Editing a nanobody against a Rhodococcus AraC family regulator

The target is an AraC family transcriptional regulator from Rhodococcus, possibly a single domain of it: MTFTVVKAEPCLVGGFVVPGAEPGVFGESGDLTDFTLERLRLRKIRDLMAVFTCHPRVGWSAVFGYRLDDPDDLETGDSMIRVGERYAARFVPDGPSPDLYKDLWRQVEMAEKEGVINRAYTQELAVIPERGEPVLYISVV

The starting nanobody, numbered sequentially along its chain, is: QVQLVESGGGLVQVGGSLRLSCVVSGSVSSIKPMGWYRQAPGKRREMVADILGSGVTDYAGSVKGRFTISRDNAKKTSYLQMNNVKPEDTGVYYCRLGWLGSYWGQGTQVTVSS

Folding the sequences together gives this model.
Amino acid sequence: MTFTVVKAEPCLVGGFVVPGAEPGVFGESGDLTDFTLERLRLRKIRDLMAVFTCHPRVGWSAVFGYRLDDPDDLETGDSMIRVGERYAARFVPDGPSPDLYKDLWRQVEMAEKEGVINRAYTQELAVIPERGEPVLYISVV
Amino acid sequence: QVQLVESGGGLVQVGGSLRLSCVVSGSVSSIKPMGWYRQAPGKRREMVADILGSGVTDYAGSVKGRFTISRDNAKKTSYLQMNNVKPEDTGVYYCRLGWLGSYWGQGTQVTVSS
């Protein structure tokens, strides 16, 4: 597994809210997640940003969408979420894989299980560019 | 246990045609996008075509006008019709289901000979 702990800068993400979208869970639950991803593809969004927010009493929610440099660029009707400055473990791909994004979440799971990171369970950021490799920012205590 | 099985690969002459099929088995939502990717030796796997659950398609510039992607949701199958093939179309063709967290097939070889 390959990560570094960084002081992650704040960013804004615009897009669609998906209640119950748990990070690292793939392909089976949440027709709403799949529908939301199709809506983003129909807009020709190919550089995906995902912000997963942990709500201790409720569970997870996510915003799937696009990076905002200026809040005024938010598409009409979209939600906006701020990811604040925090310490995060920045995970990058550490070898060949048929699905680099799934492999990143495997690395996060292993890192926590081995005790090499202590996750804060606040916000997680996934950066999934069309060209290039995905990156995860996992908030740490 | 979602599985994707590609078929229809093989040897084809320059200018010829070939049709690839990808059958999805297992329990999975039909609204997931389906796509075809290819990898030539020593190169990165590249997108060739995709098709959304709604039927909207997109293509790599190198295959536009020559390749057509389609899907049959009732059969859980996507098709890639490859027409007027060129030597640069040679590679292993992979079926993909999904975007964020994907399922992949094992691939089918397409070889374009002169």

All structures and effects on binding here are computed estimates that no experiment has tested.

The first candidate carries Asp50→Thr/Trp99→Val, and its predicted effect on binding is a large impairment. In the working design, which for now is the starting sequence, Asp50 of CDR2 forms salt bridges with the target's Arg41 and Arg46. Trp99 of CDR3 lies against those same arginines and the target's Leu37, Leu40 and Leu48. Threonine removes the charge, and valine replaces a broad aromatic ring with a small branched group. The candidate cannot be placed reliably on the target, and either edit, or both, could be responsible. Neither is kept.

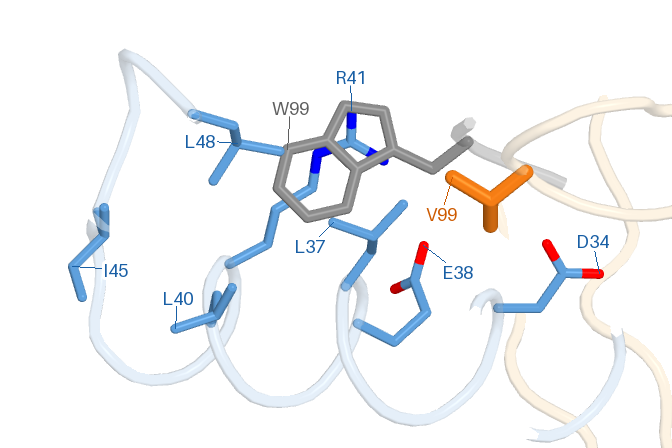
Trp99→Val near the target's Leu37, Leu40, Arg41 and Leu48, with the old side chain in gray, the new one in orange and target residues in blue. Dashes in these pictures mark polar contacts in a single prediction; the description keeps to bonds found in a majority of the models.

Under the Asp50→Gln variant, interaction with the target is predicted to be essentially unaffected. The salt bridges from this position disappear, and the neutral glutamine only grazes the target's Arg41. Elsewhere, the nanobody's Arg45 gains contact with the target's Pro98, which may offset some of the loss. A negative charge at position 50 therefore seems dispensable in at least this case. With nothing gained overall, the working design keeps aspartate.

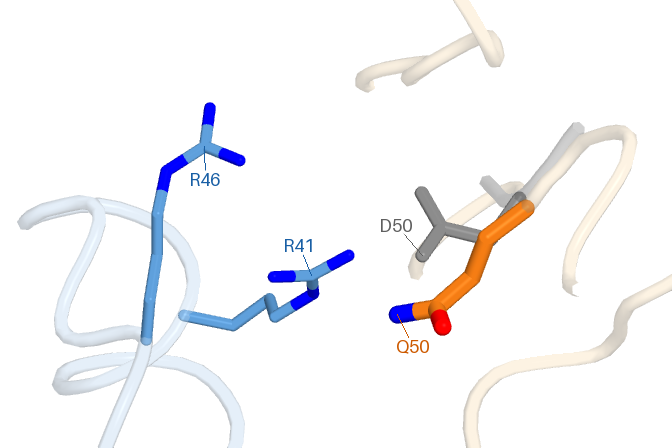
Asp50→Gln beside the target's Arg41 and Arg46.

Once Leu52→Ala is in the sequence, affinity is expected to be lower. Leu52, in CDR2, rests against Glu38, Arg41 and Leu42 on a target helix. Glutamate and arginine have charged tips, but their hydrocarbon stems give a leucine something to lie against. Alanine probably cannot reach that surface, although the modelled complex is too uncertain to show it. Leucine stays.

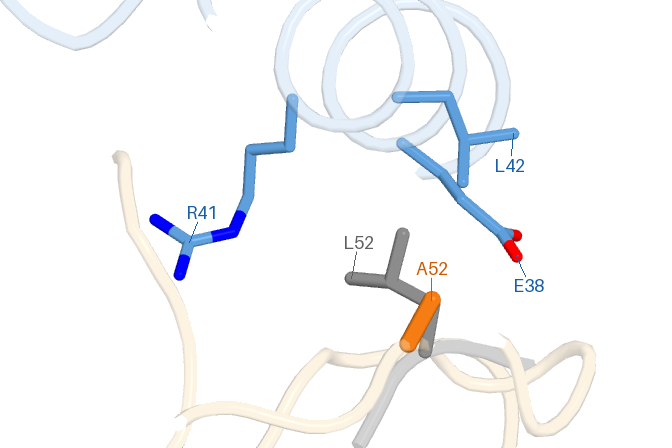
Leu52→Ala facing the target's Glu38, Arg41 and Leu42.

For binding to the target, Ile31→Tyr/Asp50→Asn is predicted to be strongly detrimental. Ile31 of CDR1 sits against the target's Asp34 and Phe35, where a much larger tyrosine may be hard to accommodate. Asparagine keeps roughly the shape of Asp50 but lacks its charge for pairing with the target's arginines. No dependable binding arrangement emerges. The earlier tolerance of glutamine does not clear the shorter asparagine, so the loss cannot be assigned to one edit, and both are dropped.

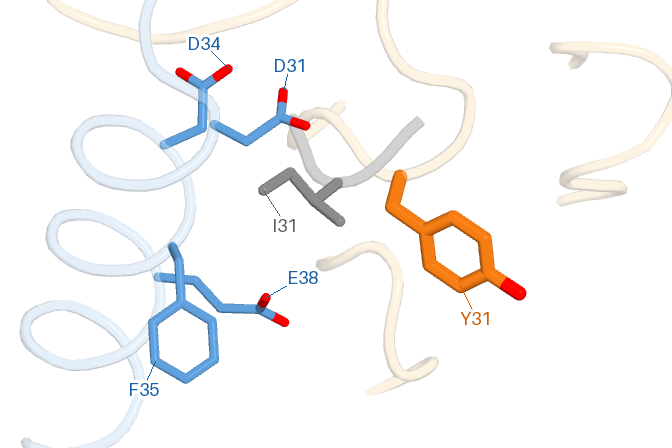
Ile31→Tyr, with the variant laid onto the earlier design's pose, near the target's Asp31, Asp34, Phe35 and Glu38.

Leu100→Val brings a large predicted impairment. Leu100 of CDR3 nestles among the target's Leu37, Leu48, Phe64, Tyr101 and Ile128, a hydrophobic pocket assembled from helices and strands. Valine is also hydrophobic, but it is shorter and branches right next to the backbone. Its position in the complex is uncertain, and a reasonable inference is that it fills the pocket poorly. An edit that looks conservative can be costly where shape matters, and this one is discarded.

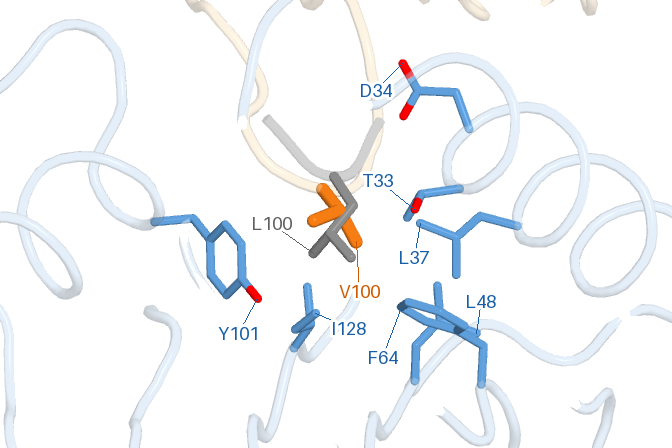
Leu100→Val among the target's Leu37, Leu48, Phe64, Tyr101 and Ile128.

Under the Val56→Ile/Ser102→Pro variant, interaction with the target is predicted to be disfavoured. Val56 of CDR2 contacts the target's Leu42, and isoleucine adds a little bulk there. Ser102 of CDR3 uses its backbone to hydrogen-bond with the target's Asp99 and Lys102. Proline has no backbone NH to donate and restricts the bend of a loop, so it could disturb that arrangement. However, the candidate yields no trustworthy complex and neither edit is tested alone. The working design takes neither.

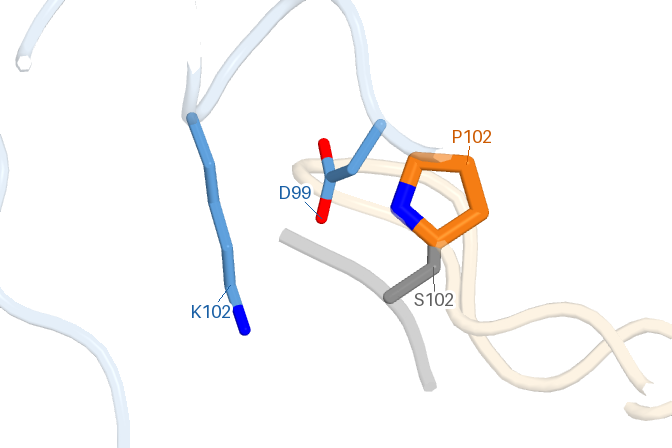
Ser102→Pro beside the target's Asp99 and Lys102.

Once Ser54→Asp is in the sequence, computed affinity is much lower. Ser54 of CDR2 hydrogen-bonds to the target's Glu38 through both its backbone and its side chain. Aspartate takes away the hydroxyl donor and sets a negative charge beside another negative charge. Lost bonding and repulsion are the likely causes, though there is no reliable structure of the variant to confirm them. Serine is retained.

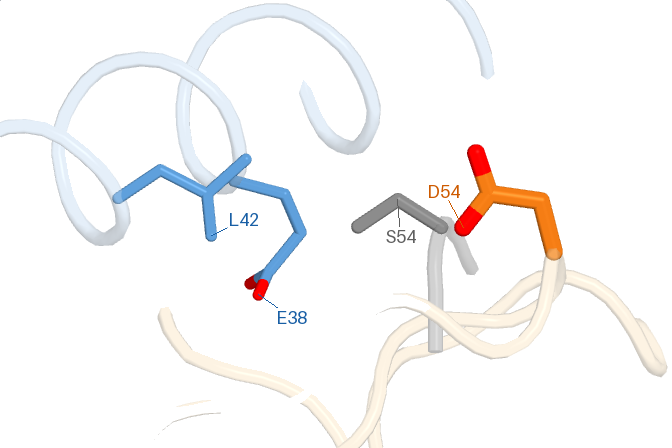
Ser54→Asp near the target's Glu38 and Leu42.

For binding to the target, Asp50→Ala is predicted to be severely detrimental. Alanine cannot make the salt bridges to the target's Arg41 and Arg46, and the candidate finds no convincing placement. Charge alone does not explain this, because glutamine also lacks it and is tolerated. Perhaps the position needs a polar side chain with enough reach toward Arg41, which would also fit the poor showing of the candidates containing threonine and asparagine. Asp50 remains.

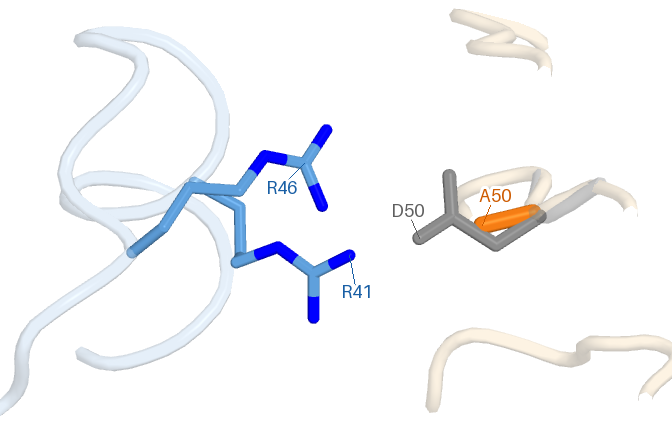
Asp50→Ala, with the variant laid onto the earlier design's pose, opposite the target's Arg41 and Arg46.

The edit Ser29→His is a probable impairment to binding. Ser29 of CDR1 only brushes the target's Asp34, and histidine makes similarly slight contact with the target's Asp31. The more telling changes are elsewhere. The nanobody's Ile31 loses its contact with Asp34, and its Asp50 loses the salt bridge to Arg46, while framework residue Trp104 gains contact with the target's Asp99. The larger ring may shift how the nanobody sits, showing how an edit at the rim can be felt across an interface. It is not carried forward.

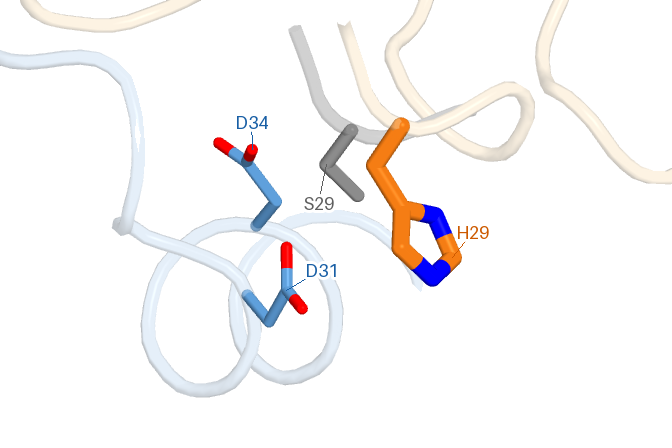
Ser29→His near the target's Asp31 and Asp34.

Under the Leu100→Met variant, interaction with the target is expected to be disfavoured. Methionine offers about the volume of leucine to the pocket around the target's Leu48, Phe64 and Ile128, but as a flexible, unbranched chain. Its contacts cannot be read with confidence. The predicted loss is smaller than with valine, and together the two results suggest that the pocket prefers both the length and the forked end of leucine. Leu100 is kept.

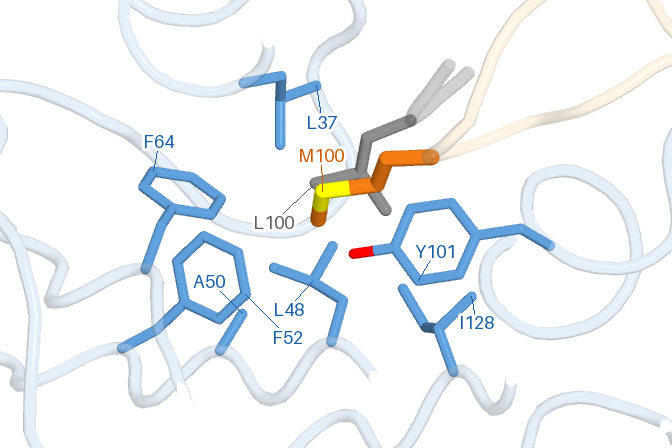
Leu100→Met among the target's Leu37, Leu48, Phe64, Tyr101 and Ile128.

Once Tyr103→Ala is in the sequence, modelled affinity is lower. Tyr103 of CDR3 makes only glancing contact with the target's Gly27, Glu28 and Lys102, and the alanine variant has no well-defined position on the target. Such light contacts do not explain the result. The ring might help hold CDR3 in shape, but that is conjecture. Tyrosine stays in the working design.

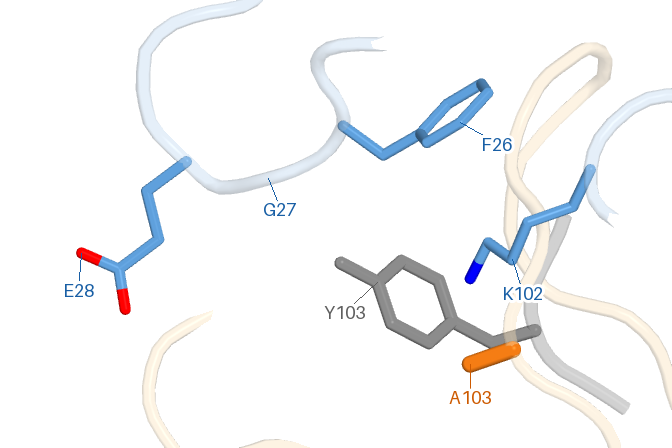
Tyr103→Ala near the target's Phe26, Gly27, Glu28 and Lys102.

For binding to the target, Gly101→Ser is predicted to be about neutral. Gly101 of CDR3 skims the target's Phe26, Asp99, Tyr101 and Lys102. Serine settles against Phe26 and adds a hydrogen bond to Asp99, so there is evidently room in the model for a small side chain. The new contacts bring no net benefit, possibly because burying a hydroxyl or giving up glycine's backbone freedom has its own cost. The working design keeps glycine.

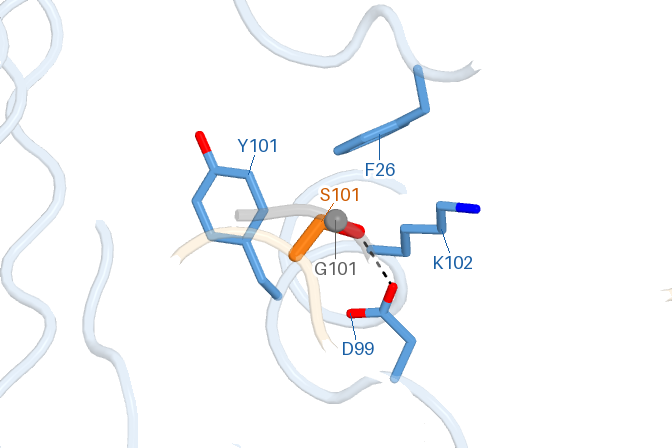
Gly101→Ser beside the target's Phe26, Asp99, Tyr101 and Lys102.

The edit Asp58→Glu is a probable improvement in binding. Asp58, at the end of CDR2, lies against the target's Arg46 and forms a salt bridge with it. Glutamate keeps the salt bridge but gives up the close packing. Meanwhile the nanobody's Tyr103 gains a hydrogen bond to the backbone of the target's Gly27, and its Asp50 lets go of Arg46. The longer side chain may satisfy this arginine while allowing the nanobody to settle a little differently, though the contacts alone do not establish the cause. Glu58 joins the working design.

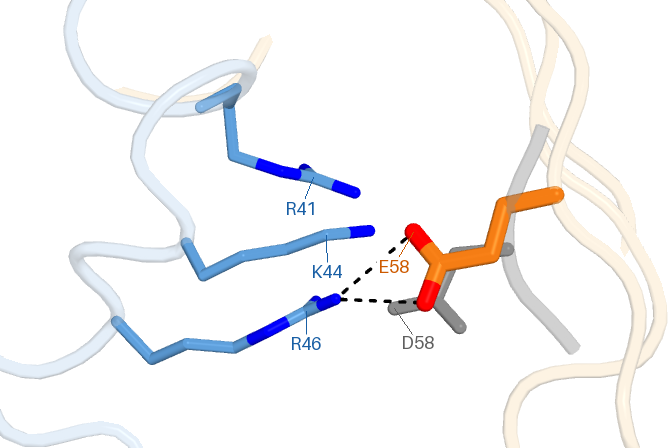
Asp58→Glu near the target's Arg41, Lys44 and Arg46.

Under the Ser27→Leu/Gly53→His variant, built on that new working design, interaction with the target is predicted to be favoured. In CDR1, Ser27 hardly reaches the target's Glu28, whereas leucine rests against it, plausibly along the nonpolar stem. In CDR2, His53 makes only marginal contact with the target's Glu38, as glycine does. The clearer change in contacts is at position 27, but histidine could also influence its loop, so the credit belongs to the pair. Both edits are carried forward.

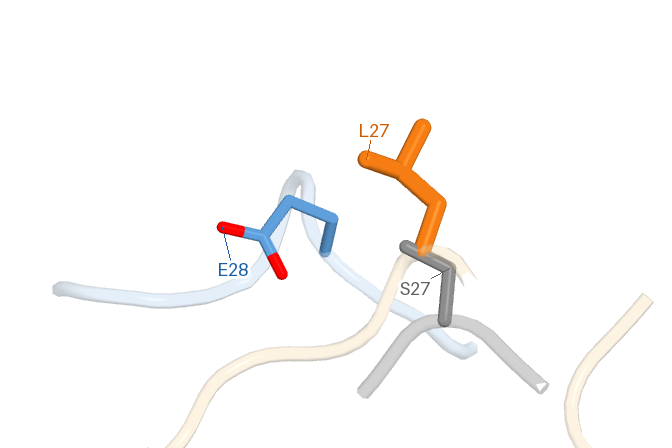
Ser27→Leu beside the target's Glu28.

Once Leu52→Pro/Gly101→Arg is in the sequence, predicted affinity is far lower. Proline removes the leucine side chain that covers the target's Glu38, Arg41 and Leu42, and it constrains the CDR2 backbone. Arginine puts a long, charged side chain near the target's Phe26 and Asp99, where only glycine and serine have been seen to fit. The resulting complex is too uncertain to interpret. Either edit could do harm, and both are set aside.

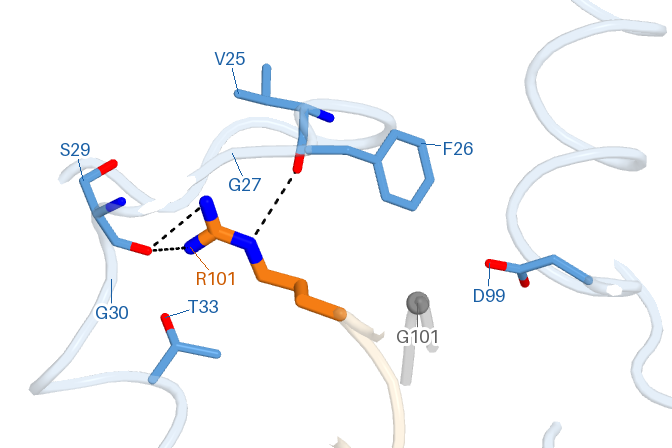
Gly101→Arg near the target's Val25, Phe26, Gly27 and Asp99.

For binding to the target, Leu52→Tyr is predicted to be detrimental. Tyrosine preserves leucine's contacts with the target's Glu38, Arg41 and Leu42 and even adds a hydrogen bond to Arg41. However, the nanobody's Leu27 loses contact with the target's Glu28, and its Trp99 loses contact with the target's Leu48. The bulky ring may gain its local bond by nudging the other loops away. Since alanine also fares poorly, a medium-sized hydrophobic side chain seems to suit this site, and leucine stays.

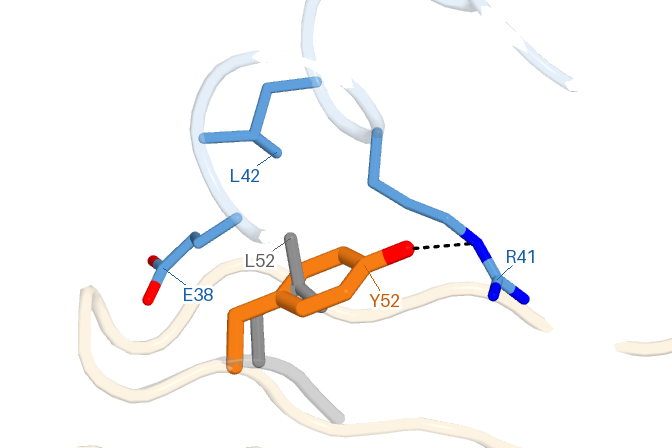
Leu52→Tyr against the target's Glu38, Arg41 and Leu42.

The best design overall carries Ser27→Leu/Gly53→His/Asp58→Glu. It is predicted to bind far better than the start, with moderate confidence in the modelled interface. Its sequence is: QVQLVESGGGLVQVGGSLRLSCVVSGLVSSIKPMGWYRQAPGKRREMVADILHSGVTEYAGSVKGRFTISRDNAKKTSYLQMNNVKPEDTGVYYCRLGWLGSYWGQGTQVTVSS

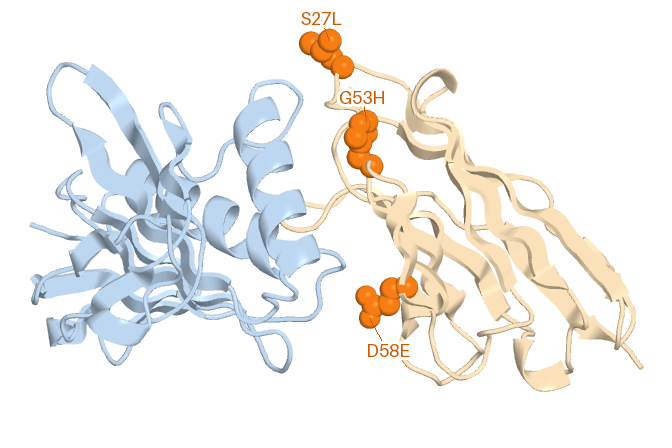
The whole final complex, with the target in pale blue, the nanobody in pale orange and the side chains that differ from the start as orange spheres.

The predictions favour a binder that fills the target's hydrophobic pocket with leucine at position 100, in preference to valine or methionine. Next to it, Trp99 covers the target's Leu37, Arg41 and Leu48, although its contribution is never tested alone. Along the target helix running from Asp31 to Leu42, the favoured side chains are a leucine at 52, neither trimmed to alanine nor enlarged to tyrosine, and a small hydrogen-bond donor at 54, where an acid facing Glu38 should be avoided. Ile31 and Val56 supply further nonpolar contact. In the final model, the nanobody's Lys32 pairs with the target's Asp34, and its Ser29, better left small, hydrogen-bonds to the target's Asp31 and Asp34.

The target's arginines are best met with acidic or long polar side chains. Glutamate is favoured at 58, where it reaches both Arg41 and Arg46 in the final model, while position 50 accepts aspartate or glutamine but not alanine. In and just after CDR3, the predictions support glycine or serine at 101, keeping Tyr103, and preserving the hydrogen bonds from the Ser102 backbone to the target's Asp99 and Lys102 and from Trp104 to the backbone of its Pro98. Leu27 and His53 are favoured as a pair. Prolines at 52 and 102 appear only in double edits predicted to weaken binding, so they call for caution, as does any bulky residue that gains a local contact while loosening others.